# Shaping an antibody against a CesT family chaperone

A glutamate on a surface loop places a negative charge beside a hydrophobic patch and a β-strand. This site belongs to a CesT family type III secretion system chaperone from Pseudomonas entomophila, and the binder is an antibody Fv.

Target sequence: MKSVFYSEVLRLHEHVGLSYEGSARDLDFAISVDGKFSVRLTECPTDYLVMSSVLSEVRADLALSLMRLNLVDEVASQYVFAVTSAGERLVIWRRMSEEDLKHHSLRDVFDEFADKCDAVLVGLNAPCC

Starting antibody: VH: QVQLQQPGAELVKPGASVKMSCKASGYTFTRSFMTWVKQRPGQGLEWIGDINAGDGKTNYNEKFKSKATLTVDTSSSTAYMQLRSLTSEDSAVYYCARYNGSGKYILDPIMYWGQGTSVTVSS VL: DIVLTQSPVSLAVSLGQRATISCRASESVDKFGDDLMYWYQQKPGQAPKLLIYRASKLKSGIPARFSGSGSRTDFTLTIHPVEADDVATYYCQQLKETPWTFGGGTKLEIK

This is the structural model for those sequences.
Amino acid sequence: MKSVFYSEVLRLHEHVGLSYEGSARDLDFAISVDGKFSVRLTECPTDYLVMSSVLSEVRADLALSLMRLNLVDEVASQYVFAVTSAGERLVIWRRMSEEDLKHHSLRDVFDEFADKCDAVLVGLNAPCC
Amino acid sequence: QVQLQQPGAELVKPGASVKMSCKASGYTFTRSFMTWVKQRPGQGLEWIGDINAGDGKTNYNEKFKSKATLTVDTSSSTAYMQLRSLTSEDSAVYYCARYNGSGKYILDPIMYWGQGTSVTVSS
Amino acid sequence: DIVLTQSPVSLAVSLGQRATISCRASESVDKFGDDLMYWYQQKPGQAPKLLIYRASKLKSGIPARFSGSGSRTDFTLTIHPVEADDVATYYCQQLKETPWTFGGGTKLEIK
């Protein structure tokens, strides 16, 4: 039995010019982008595919500002900002159900997520306003 | 599945050049990087460089930049390494190893190794 | 360049006992939240065989008696219980940044 997740993962790899060589079940892989960050995709037991990236060390003076990015203000915003379990690195993640992938291809979601990661990294390195 | 076929041995004279092959099968050759590693007898492993099989771009360890030239022939799914100005210090086993990547993107870096080519430089 | 220092250079272990091999990096091999440290087994006349990838992940087909642990700069390969087939040289490798570098190797023998 091939899931919608597996089919979409194959299409994502074709889109970025890679060949997926992993299991059709319990999807867990990472794609490095421009040597700047890595996007990890993990299939969770609750029928979600989670897309995540560990970005940079967290500065204490930015922690509150980062938490404000999690405010619910739009239905389309599905990004979550967090810290690693050791508490020292910024993580951005989102999840997708099979129903979500009926309306948005995984490759489009990946491109949007990667653009978001890049924008966050640029913002973190910018001079303070 | 992934298979990398290398010739077993090369006997060459000091000052000459040698070009060795690494023929790939079991995957899409142009969606990969081919890397090369040197191992002298009883010694450790040294990374020489890699080549993007999709576009031919190379990245060399500075130590080997004047010694090695990496190329690919996509029509035969074969990577090549040429070593020039051979000395006794070039006597070693040379491995090719592959990882999955396409320019901007690299998938889970895991290397798959060939069995190596033993190069002996003697007069 | 990231220098990897393995210890011991060699060790002898009785069958059924535990072998512990250390690899210490001159700087962190963490990249994007993954420790890009790899362990290989090499027998004479053979290519390196991958045992452990990303510090602690067991390669498919490798017996569970091999395990990897550690983070950032300090890593350990553990073999328990040691079997006769484990006589080999073991190498660590980092893939955090080029040049890719290897440890100097650890030779395991049965006493």

Numbering is sequential along each chain. All structures and binding effects here are computed predictions, not laboratory measurements. Each candidate is built from and compared with the baseline, the best design so far.

## Light-chain G33E

Light-chain Gly33 in CDR-L1 only grazes target Val54 and Arg89. What does glutamate do here?

The modelled interaction gets weaker. The glutamate rests against target Val54 and Thr84 without forming a salt bridge to Arg89, and light-chain Phe32 loses target Gly35. The added side chain may disturb the loop's fit.

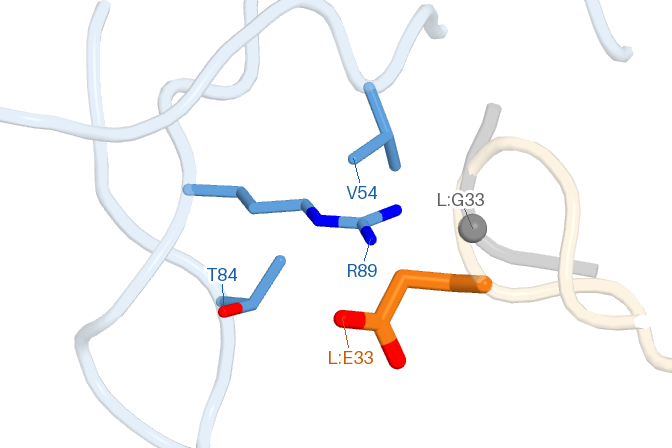
Light-chain G33E, with the old residue gray, the new one orange, and target Val54, Thr84 and Arg89 blue. In every panel, a dashed line is a polar contact in that particular model; the text goes by what most predictions agree on, which may be fewer bonds.

## Heavy-chain G101K

Heavy-chain Gly101 in CDR-H3 brushes target Leu18. How does lysine fare?

The modelled interface deteriorates sharply, and no reliable bound arrangement emerges. The loop may need glycine's small size or backbone freedom.

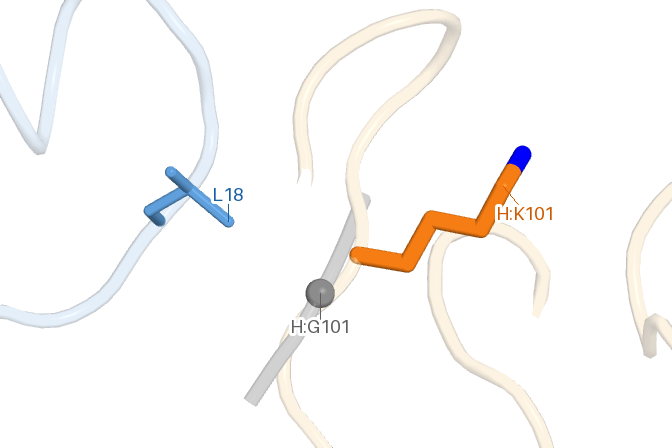
Heavy-chain G101K beside target Leu18.

## Heavy-chain N100Y

Heavy-chain Asn100 in CDR-H3 hydrogen-bonds to the backbone of target Ser19. What follows from substituting tyrosine?

The modelled interaction gets much weaker. Tyrosine lies against target Glu21 and hydrogen-bonds to it, but the Ser19 bond disappears and heavy-chain Arg31 loses target Leu18. The new contacts apparently cannot offset the losses.

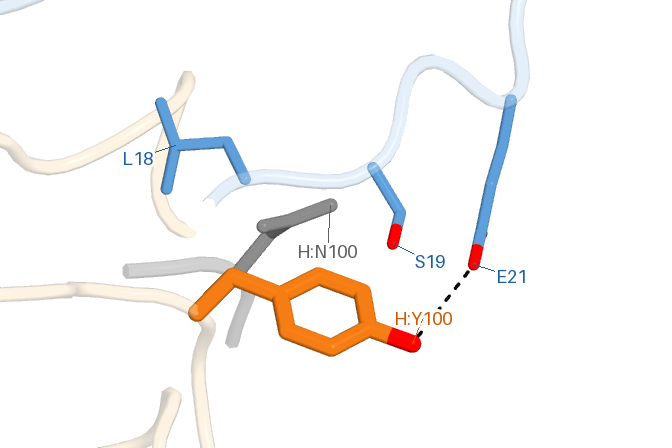
Heavy-chain N100Y with target Leu18, Ser19 and Glu21.

## Heavy-chain D108R and light-chain F32I

Heavy-chain Asp108 in CDR-H3 touches target Phe29 and hydrogen-bonds to the Ala30 backbone, while light-chain Phe32 in CDR-L1 covers target Gly35 through Ser38. What happens with arginine and isoleucine?

The modelled interface deteriorates greatly, leaving the antibody's placement uncertain. Charge reversal, loss of the aromatic ring or both could be responsible.

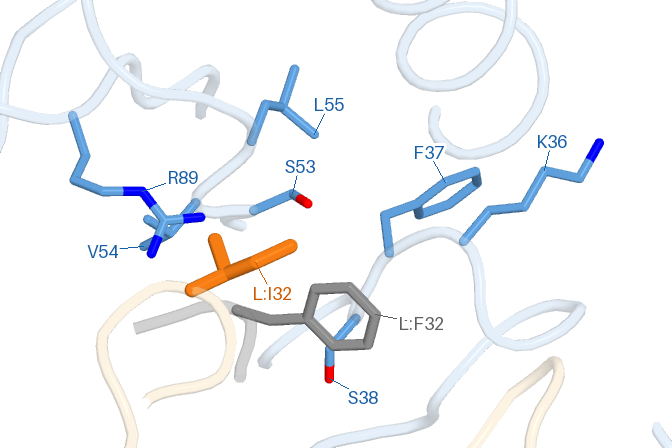
Light-chain F32I overlaid on the baseline pose, near target Lys36, Phe37 and Ser38.

## Heavy-chain Y105Q and L107M

In CDR-H3, heavy-chain Tyr105 nestles among target Val16, Leu18, Ile31, Val33 and Phe110, and heavy-chain Leu107 meets target His13, Leu18 and Phe29. How do glutamine and methionine compare?

A much weaker modelled interaction results. Glutamine pairs backbones with target Ser32, while methionine does so with Ala30 and touches Ala30, Ser32 and Ser38. The loop appears to have slipped off the hydrophobic patch, though neither substitution can be blamed alone.

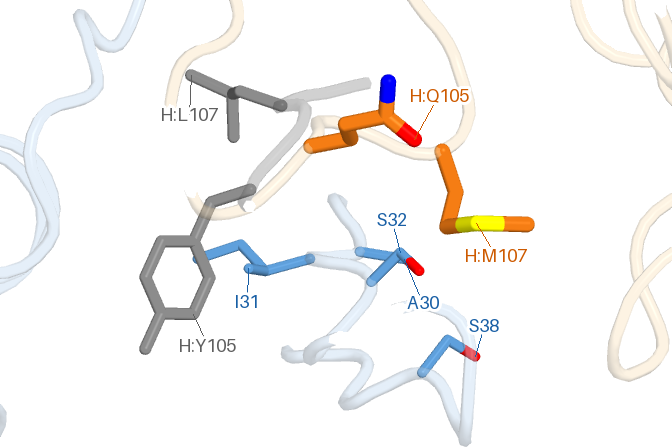
Heavy-chain Y105Q and L107M near target Ala30, Ile31, Ser32 and Ser38, with the old binder overlaid on the new pose.

## Heavy-chain N100G

What if glycine replaces heavy-chain Asn100, the hydrogen-bond partner of target Ser19?

The modelled interaction weakens. Glycine merely skims target Leu18, and the salt bridge from heavy-chain Lys104 to target Asp34 is lost. The asparagine's bond probably helps steady the loop.

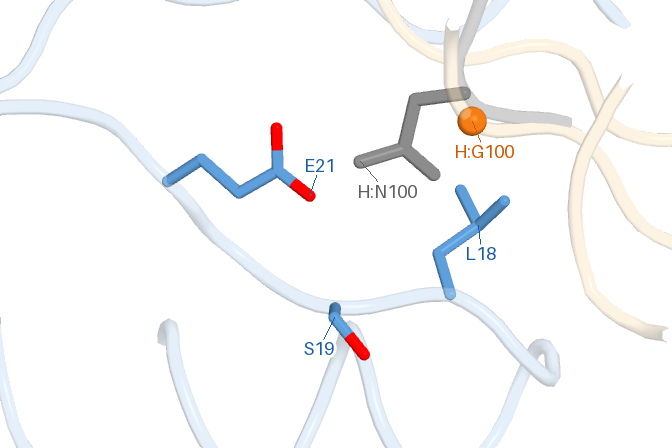
Heavy-chain N100G with target Leu18, Ser19 and Glu21.

## Heavy-chain R31S and L107F

Heavy-chain Arg31 in CDR-H1 forms a salt bridge with target Glu14, touches Gly17 and Leu18, and bonds to the Leu18 backbone. Heavy-chain Leu107 contacts target His13, Leu18 and Phe29. What do serine and phenylalanine bring?

The modelled interface deteriorates markedly. Serine scarcely reaches the target, and phenylalanine trades target Leu18 for Tyr20. A looser hold around Leu18 from both positions may contribute.

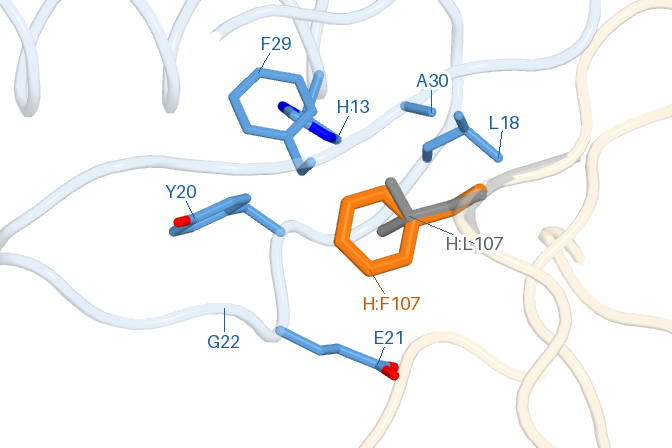
Heavy-chain L107F among target His13, Leu18, Tyr20 and Phe29.

## Heavy-chain Y105I and light-chain F32V

Heavy-chain Tyr105 occupies the hydrophobic patch, and light-chain Phe32 lies along target Gly35 through Ser38. How does a candidate with isoleucine and valine fare?

Its modelled interaction is far weaker, with no dependable pose. Smaller, branched side chains may not cover what the rings did, but their separate effects are unknown.

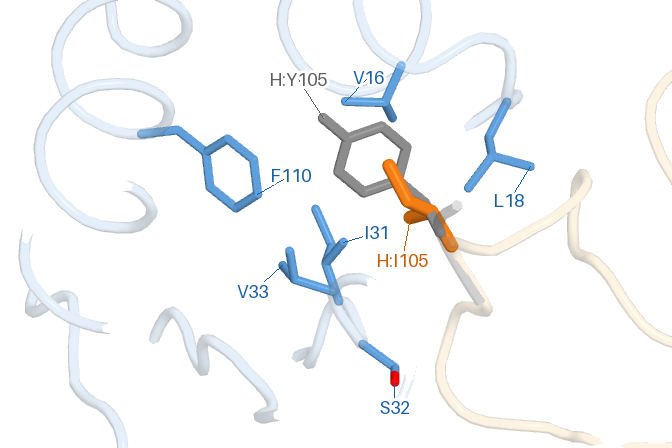
Heavy-chain Y105I among target Val16, Leu18, Ile31, Val33 and Phe110.

## Heavy-chain N100Q

Heavy-chain Asn100 offers its amide to the backbone of target Ser19. What changes with glutamine, one carbon longer?

The modelled interaction gets stronger, and this candidate becomes the baseline. Glutamine keeps the bond, rests against target Ser19 and adds a hydrogen bond to Glu21. That reach seems to outweigh the loss of backbone bonds from heavy-chain Arg31 and Ser102 to target Leu18 and Gly17.

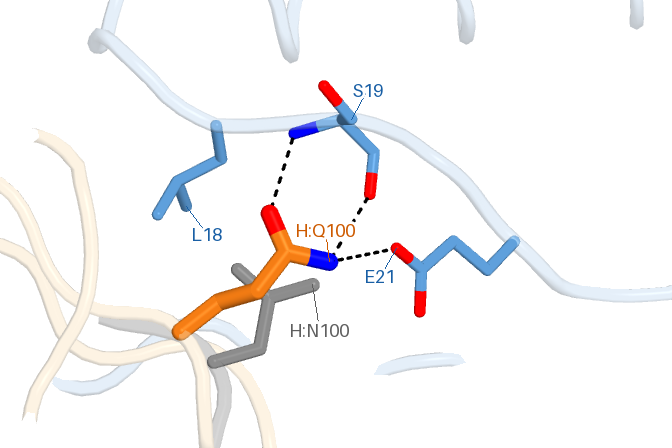
Heavy-chain N100Q with target Leu18, Ser19 and Glu21.

## Heavy-chain K104R and L107F

Heavy-chain Lys104 in CDR-H3 now touches target Val33 and Asp34, pairing backbones with the latter, while heavy-chain Leu107 meets target His13 and Leu18. What comes of arginine and phenylalanine?

The modelled interface deteriorates. Arginine gains a salt bridge to target Asp34 but leaves Val33, and phenylalanine adds target Tyr20 and Phe29. These contacts do not readily explain the decline.

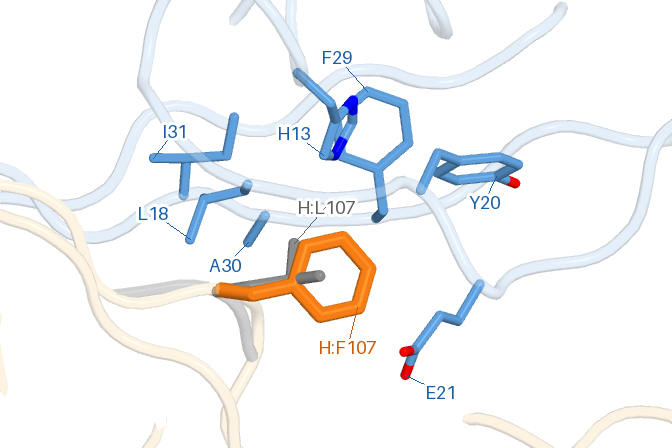
Heavy-chain L107F beside target His13, Leu18, Tyr20 and Phe29.

## Heavy-chain Q100K

Heavy-chain Gln100 hydrogen-bonds to target Ser19 and Glu21. How does positively charged lysine compare?

The modelled interaction gets much weaker, even though lysine keeps the Ser19 bond and forms a salt bridge with Glu21. Heavy-chain Leu107 loses target Leu18. That shift, or the cost of stripping water from a charge, may outweigh the ion pair.

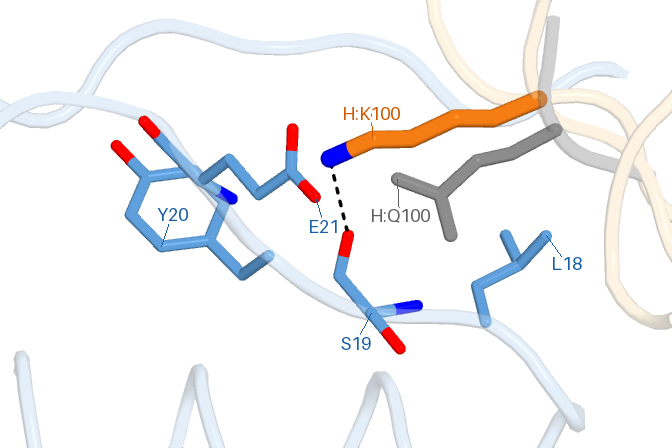
Heavy-chain Q100K with target Leu18 through Glu21.

## Heavy-chain R31Y and R98K

Heavy-chain Arg31 now touches only target Gly17, and heavy-chain Arg98 in CDR-H3 forms a salt bridge with target Glu21. What is the effect of tyrosine and lysine?

The modelled interface deteriorates severely. Tyrosine lies against target Gly17 and Leu18, and lysine preserves the salt bridge, so the contacts leave this result unexplained.

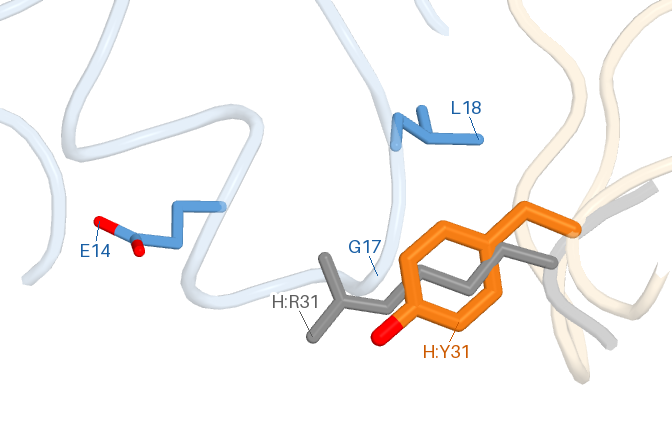
Heavy-chain R31Y near target Glu14, Gly17 and Leu18.

## Heavy-chain A53T and S102A

Heavy-chain Ala53 in CDR-H2 has no lasting target contact, while heavy-chain Ser102 in CDR-H3 sits against target Gly17. What do threonine and alanine change?

The modelled interface improves, and both substitutions join N100Q in the baseline. Threonine likewise makes no persistent contact, and alanine still meets Gly17. An effect on loop shape is possible, but neither substitution can be credited alone.

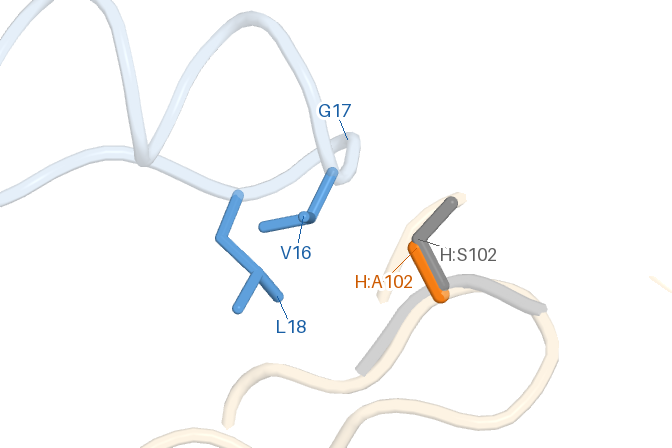
Heavy-chain S102A beside target Val16, Gly17 and Leu18.

## Heavy-chain Q100W and A102Y

Heavy-chain Gln100 links target Ser19 and Glu21, and heavy-chain Ala102 touches target Gly17. What happens when both turn aromatic?

The modelled interaction gets weaker. Tryptophan bonds to target Glu21 but drops the Ser19 backbone bond, while tyrosine stays on Gly17. Heavy-chain Leu107 loses target Leu18 and Phe29, suggesting that the added bulk displaces the loop.

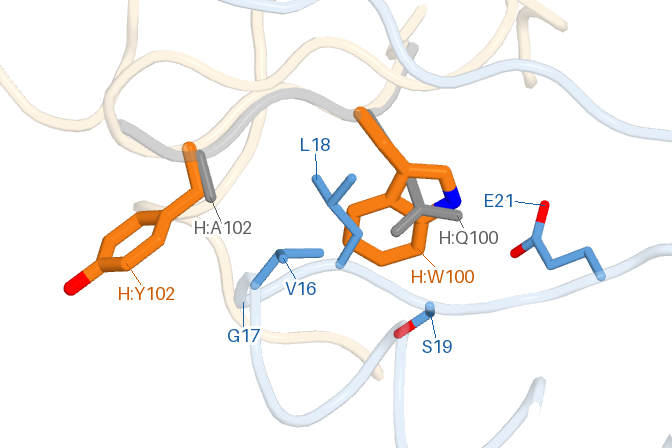
Heavy-chain Q100W and A102Y with target Gly17, Leu18, Ser19 and Glu21.

## Heavy-chain R98K and D108V

Heavy-chain Arg98 pairs with target Glu21, and heavy-chain Asp108 bonds to the backbone of target Ala30. How do lysine and valine fare?

The modelled interface deteriorates steeply, and no trustworthy pose is found. Valine cannot supply aspartate's side-chain hydrogen bond, which may matter, but R98K could also contribute.

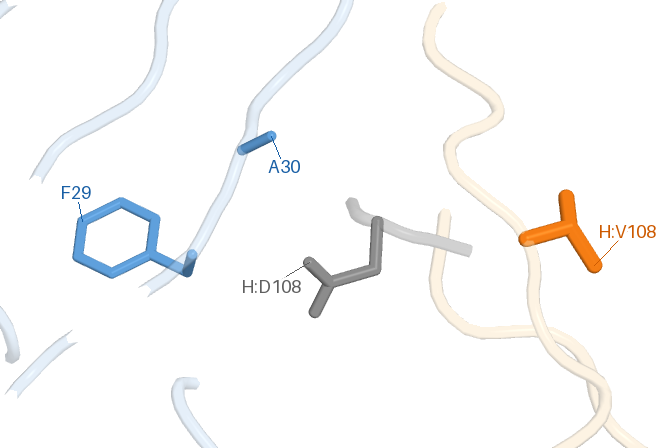
Heavy-chain D108V overlaid on the baseline pose, near target Phe29 and Ala30.

## What this target wants from a binder

The best design overall carries heavy-chain A53T, N100Q and S102A. Its modelled interaction is stronger than the starting antibody's, and its interface is predicted with confidence.

Final antibody: VH: QVQLQQPGAELVKPGASVKMSCKASGYTFTRSFMTWVKQRPGQGLEWIGDINTGDGKTNYNEKFKSKATLTVDTSSSTAYMQLRSLTSEDSAVYYCARYQGAGKYILDPIMYWGQGTSVTVSS VL: DIVLTQSPVSLAVSLGQRATISCRASESVDKFGDDLMYWYQQKPGQAPKLLIYRASKLKSGIPARFSGSGSRTDFTLTIHPVEADDVATYYCQQLKETPWTFGGGTKLEIK

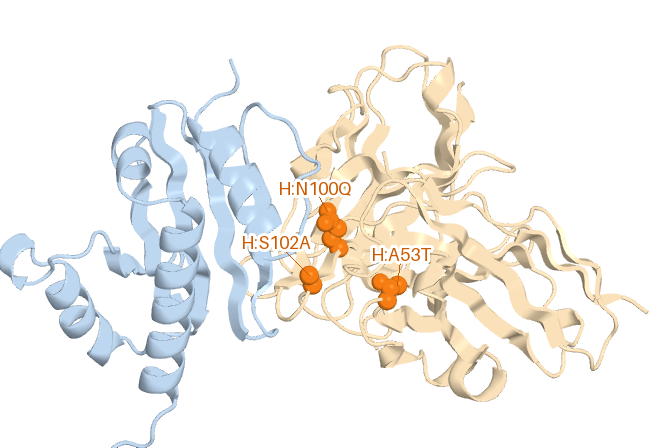
The whole final complex, with the target pale blue, the binder pale orange and the substituted side chains as orange spheres.

The predictions favor a CDR-H3 whose backbone pairs with target Ala30, Ser32 and Asp34, while heavy-chain Tyr105 and Leu107 cover the hydrophobic patch and light-chain Phe32 lies along target Gly35 through Ser38. They support keeping those rings, the leucine, and charged heavy-chain Arg98 and Asp108, although all were changed only in paired substitutions.

At heavy-chain position 100, they favor a neutral amide long enough to reach both target Ser19 and Glu21. Small residues suit the adjoining stretch: glycine at heavy-chain 101, and alanine at 102 when accompanied by threonine at 53. They disfavor lysine, tyrosine or glycine at heavy-chain 100, lysine at heavy-chain 101 and glutamate at light-chain 33. An extra salt bridge or a larger side chain does not by itself ensure stronger predicted binding.